The target was a RapZ C-terminal domain-containing protein from Bacteroidota.

Target sequence: MGEVFVFDCRGILNPGREEIYKTKTGKDIEVIQYLESKTKMPEFLRHVFDVVDTQVEDFLQRGFEDMMISFGCTGGQHRSVYAAERTAAHLRDKYGIEHIDVLHMEQSPHDRNRSFGGQL

Starting nanobody (numbered sequentially, like the target): QVKLEESGGGSVQAGGSLRLSCAASGHIDDRFAYGWFRQVPGKEREGVARISRGNGKAWYADSVRDRFTISQDNAKNTVYLQMNSLKLEDTAIYYCTLLGLEVGDGVRLHRVWGQGTQVTVSS

Here is the predicted structure of the unmutated complex.
């Protein structure tokens, strides 16, 4: 049995309205800094984590096949990418669930291969 | 493409021990966590133990704490379950699992299952 959560990020200020962020994603430090310092994204994610943690714990205990936590936004490369990466980090840190850096479907090929929050 | 093969199951008298092994083959990402589940026919599967490949931290169900030990040999892509002081209620099909987390425009928790191995504890 699969579990699905859908969170709407469209109420969070959109970095994509700023020309300097239009070619960047939620993995780029400039976008990350904007979302963390100029928007309510950190507050939003704290509440997201509270909601999903109960179901993640149930998933781990009962052995469900799949669980999906989706983040919706216009464009899909700033807010949703950031939220997904932070949620993955949260689950790894709290529950020891290792993660795969899966390509974000709405990113360019070179963005798909980059690390979250850094340059190699 | 990951395949899991359990071995080491069988019959044992109560109080005895068994060691289960699970070999993972195929395209194994180092970011998976190993786990063991068990199922008595007609009941829901239940988690028994899991171990993170990254930090080696283990978790155990209360019913098996202090009797079962999960361990891993990452060079061999193999996870083990040492089962001591076995009880009648430990009789079940034991499944090896790999748990992954995929990040895209969302987060997906995804589990791969082995075929299972029977453990039967008799008095």
């Amino acid at each position: 049995m699969g579990e699905v959560f859908v969170f709407d990020c469209r109420g969070i200020l959109n970095p994509g309205r700023e020309e300097i962020y239009k070619t960047k994603t939620g993995k780029d430090i400039e976008v990350i800094q904007y979302l963390e310092s100029k928007t309510k994204m950190p507050e939003f994610l704290r509440h997201v984590f509270d909601v999903v943690d109960t179901q993640v714990e149930d998933f781990l205990q009962r052995g469900f096949e799949d669980m999906m936590i989706s983040f919706g936004c216009t464009g899909g490369q700033h807010r949703s990418v950031y939220a997904a990466e932070r949620t993955a980090a949260h689950l790894r840190d709290k529950y020891g669930i290792e993660h795969i850096d899966v390509l974000h479907m709405e990113q360019s090929p070179h963005d798909r291969n980059r690390s979250f929050g850094g340059q190699l | 493409q990951v395949k899991l093969e359990e071995s080491g199951g069988g019959s044992v008298q109560a109080g005895g021990s068994l060691r289960l092994s699970c070999a993972a083959s195929g395209h194994i990402d180092d970011r998976f966590a190993y786990g063991w589940f068990r199922q008595v026919p007609g009941k829901e599967r239940e988690g028994v133990a899991r171990i993170s490949r990254g930090n080696g931290k283990a978790w155990y169900a209360d019913s098996v704490r202090d009797r079962f030990t999960i361990s891993q040999d990452n060079a061999k892509n193999t996870v083990y379950l040492q089962m001591n002081s076995l009880k009648l209620e430990d009789t079940a099909i034991y499944y090896c699992t790999l748990l992954g987390l995929e990040v895209g425009d969302g987060v997906r928790l995804h589990r791969v299952w082995g075929q299972g191995t029977q453990v039967t504890v008799s008095s």

Nothing here was measured experimentally; all structures and binding effects are computational predictions.

The first step was R53Y, under which interaction with the target was predicted to be favoured. The CDR2 arginine had made no lasting contact, whereas the tyrosine rested against target E98, probably offering that side chain a flat surface to lie on. This variant became the incumbent.

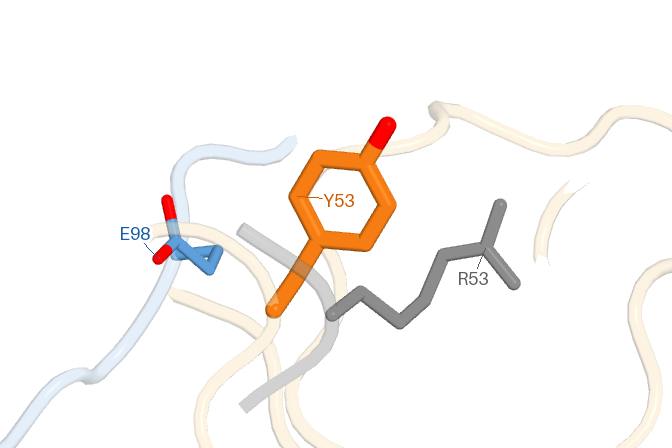
R53Y beside target E98, with the old side chain gray, the new one orange and target residues blue. Only one of the repeated predictions is pictured each time, with dashes for its possible hydrogen bonds; the text follows the consensus of the predictions, so the two can differ.

Our model estimated that D29R/L109G greatly diminished binding, and no reliable pose emerged. D29 in CDR1 had only grazed target H99 and D101. L109 in CDR3, however, had packed against target V56, F59, M67 and I97, with a backbone hydrogen bond to M67. Emptying that hydrophobic site seemed the likelier cause, although the replacements were not separated. The incumbent stayed.

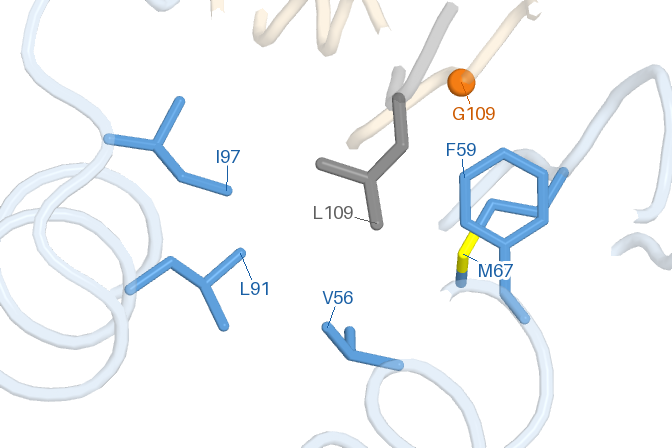
L109G with target V56, F59, M67, L91 and I97.

Given L109Y/H110S, predicted binding dropped sharply, again without a trustworthy pose, and the pair was discarded. Binder H110 had merely brushed target E65 and D66, so suspicion fell on position 109, where tyrosine may have been too long and polar for the leucine's site.

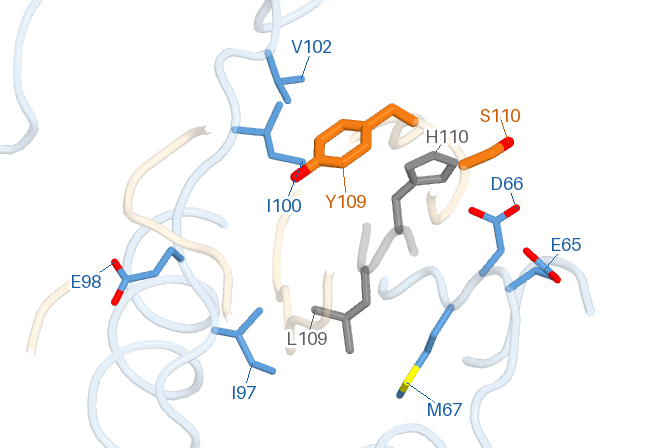
L109Y/H110S laid onto the earlier design's pose, with target E65, D66, M67, I97, E98, I100 and V102.

Computed affinity following G100R/G106W/H110S turned out higher, and all three CDR3 replacements were kept. G106 had skimmed the target's M68–F71 strand and A84, while the tryptophan packed against target M68, V102 and H104. Binder R100 and S110 made only light contact, and binder L101 lost a backbone hydrogen bond to target E98. Covering a largely nonpolar surface with the indole was a plausible source of the gain, but was not tested alone. H110S had also appeared in the previous step, which further implicated L109Y there.

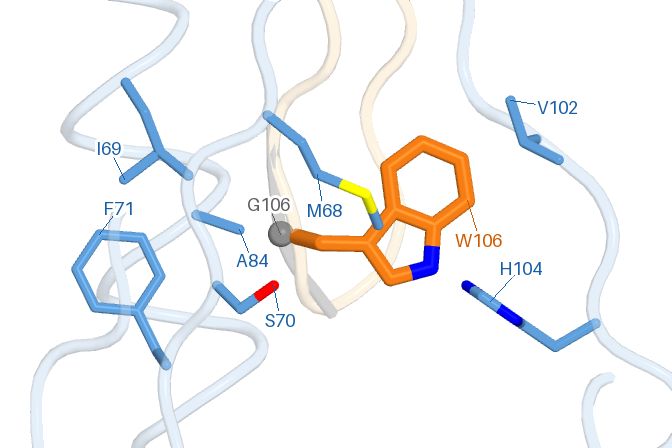
G106W with target M68, I69, S70, F71, A84, V102 and H104.

By prediction, N55G/V103A rendered the binder more potent than the incumbent, which it replaced. In CDR2, position 55 gave up a faint contact with target E98. In CDR3, alanine lost the valine's packing on the target helix at A84, E85 and A88, but retained packing on H99 and backbone hydrogen bonds to I100 and V102. Meanwhile, binder R31, F32 and S52 gained contacts with target E98, I100 and G96, respectively. The loops may have settled more comfortably, though the contacts did not clearly explain the gain.

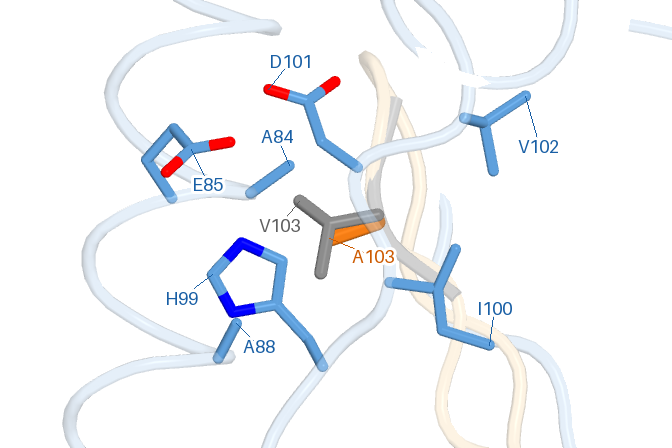
V103A with target A84, E85, A88, H99, I100, D101 and V102.

As for G104N, the binder ended up binding worse in the model, and the replacement was dropped. Like the glycine, asparagine only grazed target V81, A84 and V102, adding a light touch on L103, while binder Y53 lost its packing on target E98. This part of CDR3 perhaps needed the small size or backbone freedom of glycine.

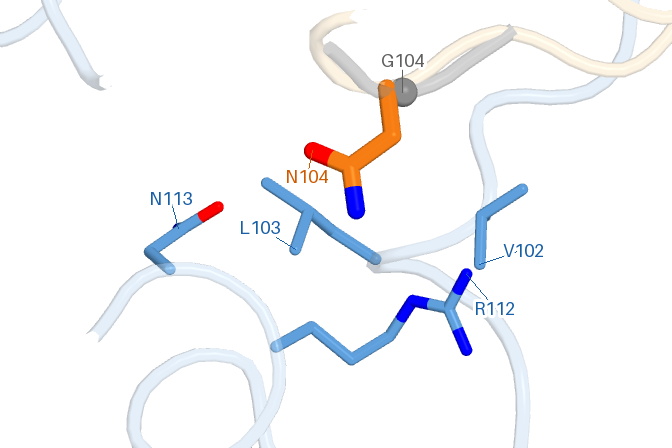
G104N with target V102, L103, R112 and N113.

Under Y53R/L99Y, the predicted interaction was strongly favoured, giving a new incumbent. In CDR3, L99 had packed on target F59 and I97; tyrosine packed on F59 and L60 instead, and an aromatic ring plausibly suited this hydrophobic helix face. Binder L101, S110 and R111 also gained packing on target A88, D66 and F59, respectively. Restoring R53 surrendered packing on target E98 and a backbone hydrogen bond to G96. Since tyrosine there had helped earlier, L99Y was the likelier contributor, though it was never isolated.

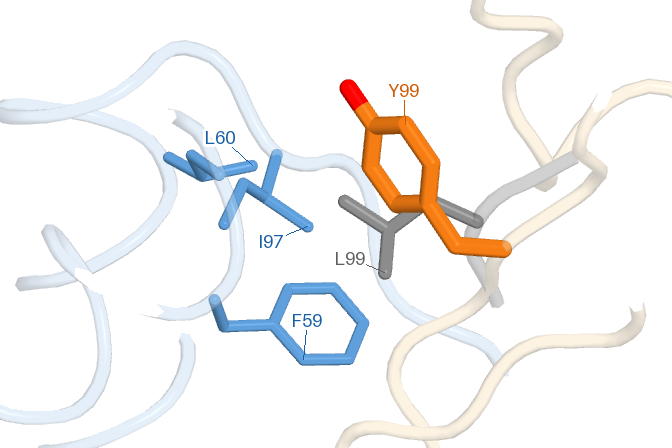
L99Y with target F59, L60 and I97.

The model estimated that R50Y/E102Y/L109Y severely diminished binding and found no dependable pose, so none was kept. Binder R50 had rested on target L60, and binder E102 on target V102. Any of the three tyrosines could have interfered, but the result again fitted a poor tolerance for replacing binder L109.

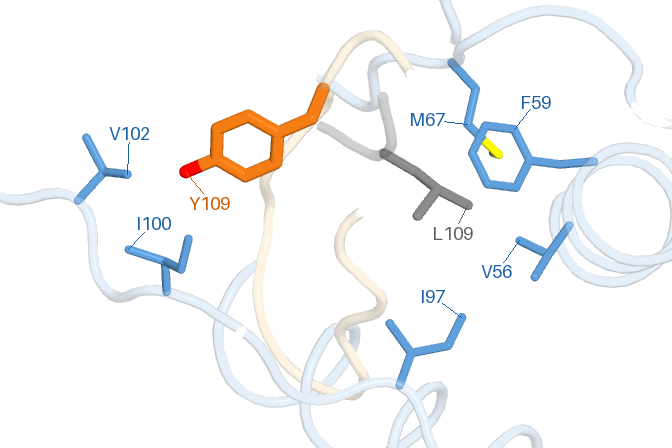
L109Y laid onto the earlier design's pose, with target V56, F59, M67, I97, I100 and V102.

With S110N, computed binding fell steeply, and serine was retained. Both side chains packed on target D66. Binder R111 traded its backbone hydrogen bond to target D66 for one to E65, while binder R31 and R108 gained salt bridges to target E98 and D66, respectively. That suggested a local rearrangement, but did not account for so large a loss.

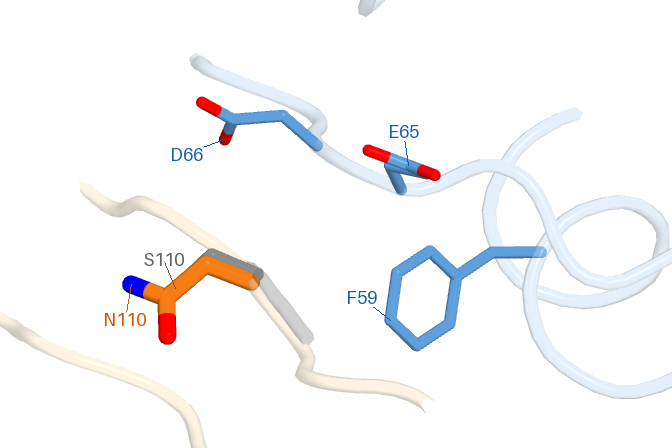
S110N with target F59, E65 and D66.

Predicted affinity after L101Y/R111N came out far lower, with no credible pose, and the incumbent stood. Binder L101 had sat among target A88, L91, I97 and H99, with a backbone hydrogen bond to I100. Binder R111 had hydrogen-bonded to the target backbone at F59 and F64. Tyrosine may have overfilled the first site, and asparagine may have been too short for the second.

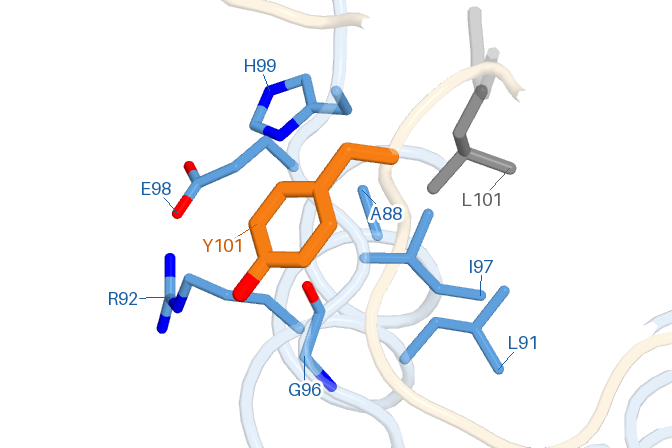
L101Y laid onto the earlier design's pose, with target A88, L91, R92, G96, I97, E98 and H99.

R50I/L101I was expected to leave the binder much less potent than the incumbent, and was set aside. Binder I50 still touched target L60, but the pose shifted. Binder I101 packed on target A88, L91 and R92, losing I97, H99 and the backbone bond to I100. Branching close to the backbone may have suited this site poorly, although the loss of R50 could also have mattered.

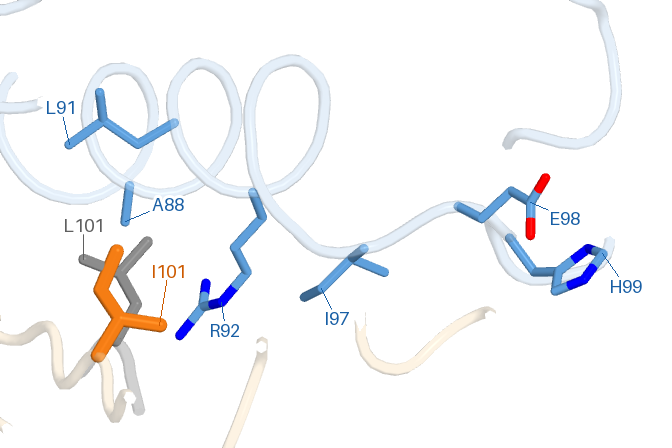
L101I with target A88, L91, R92, I97, E98 and H99.

With D29I/R50V, the binder ended up binding far worse in the prediction, so neither was adopted. Position 29 lost its faint contact with target I100, and valine kept the packing on target L60. Binder R31 and R100 came away from target I100, and binder L101 from I97, despite a new salt bridge between binder R53 and target E98. Touching L60 was apparently not enough to stand in for arginine, though D29I clouded that reading.

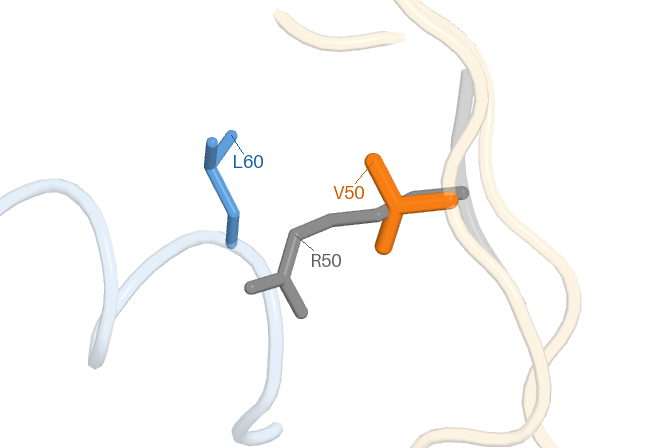
R50V with target L60, the old binder laid onto the new pose.

Under G104M, the modelled interaction was heavily disfavoured, and glycine stayed. Methionine did pack on target V102 and H104, but binder R100 lost its packing on target I100, and binder R111 its backbone bond to D66. Binder W106 already lay against target V102, so crowding or a distorted loop may have outweighed the new contact.

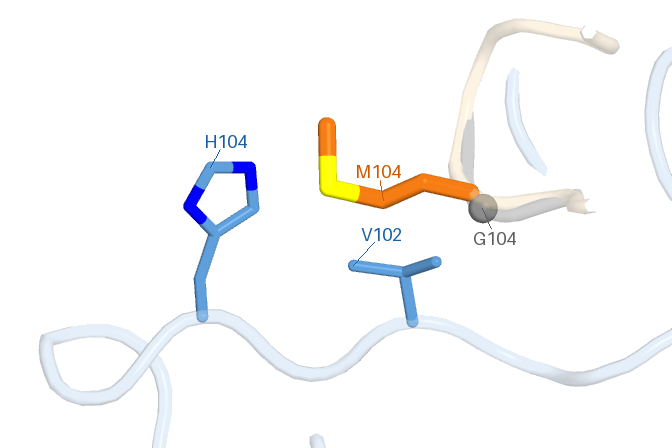
G104M with target V102 and H104.

Our model estimated that D29N/G104A greatly weakened binding, and the incumbent was retained. Binder N29 still just brushed target I100, and binder A104 only grazed V81, A84, E85 and V102. Elsewhere, binder L109 lost target V56, framework F37 lost target G63, and the bond from binder R111 to target D66 disappeared again. D29N may have contributed, but the result agreed with a preference for glycine at 104.

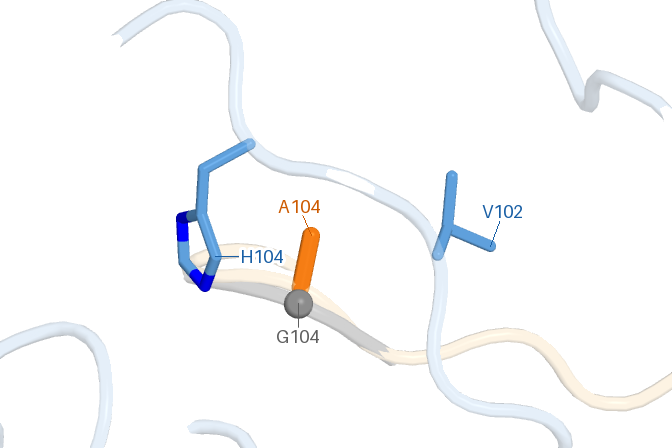
G104A with target V102 and H104.

Given L101I/S110W, predicted binding dropped a long way, and the pair was rejected. This time isoleucine kept target L91, I97, H99 and the backbone bond to I100, adding one to E98 but losing A88. Tryptophan only skimmed target F59, E65 and D66, where serine had packed on D66, and binder R111 once more lost its bond to D66. The bulky ring seemed to find no useful surface, though the blame could not be divided.

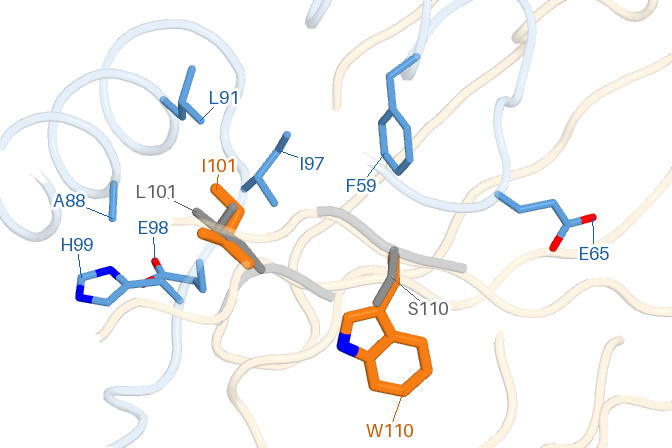
L101I/S110W with target F59, E65, A88, L91, I97, E98 and H99.

The best design overall came from the seventh step and carried N55G/L99Y/G100R/V103A/G106W/H110S, with R53 restored. It was predicted to bind far better than the start, through a confidently modelled interface.

Final sequence: QVKLEESGGGSVQAGGSLRLSCAASGHIDDRFAYGWFRQVPGKEREGVARISRGGGKAWYADSVRDRFTISQDNAKNTVYLQMNSLKLEDTAIYYCTLYRLEAGDWVRLSRVWGQGTQVTVSS

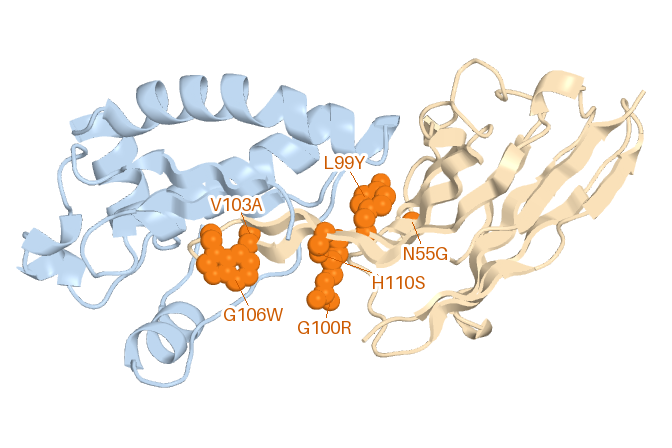
The final complex, with the target pale blue, the binder pale orange and side chains that differ from the start as orange spheres.

For this target, the predictions favoured a CDR3 that paired its backbone with target M67, I69, I100 and V102 while seating leucines in two hydrophobic sites: binder L109 against V56, F59, M67 and I97, and binder L101 against A88, L91, I97 and H99. Aromatics were favoured, within combined replacements, at binder 99 over target F59 and L60 and at binder 106 over target M68 and V102. Small residues suited binder 103, 104 and 110, with glycine preferred at 104 and serine at 110. Binder R111 tied into the target backbone around F59–D66, and binder R50 lay on target L60; every variant replacing either arginine or either leucine was predicted to bind far worse, although each carried other replacements too. The predictions argued against resizing or rebranching those leucines, adding a side chain at 104, enlarging 110, or counting on extra salt bridges to compensate for a disturbed CDR3.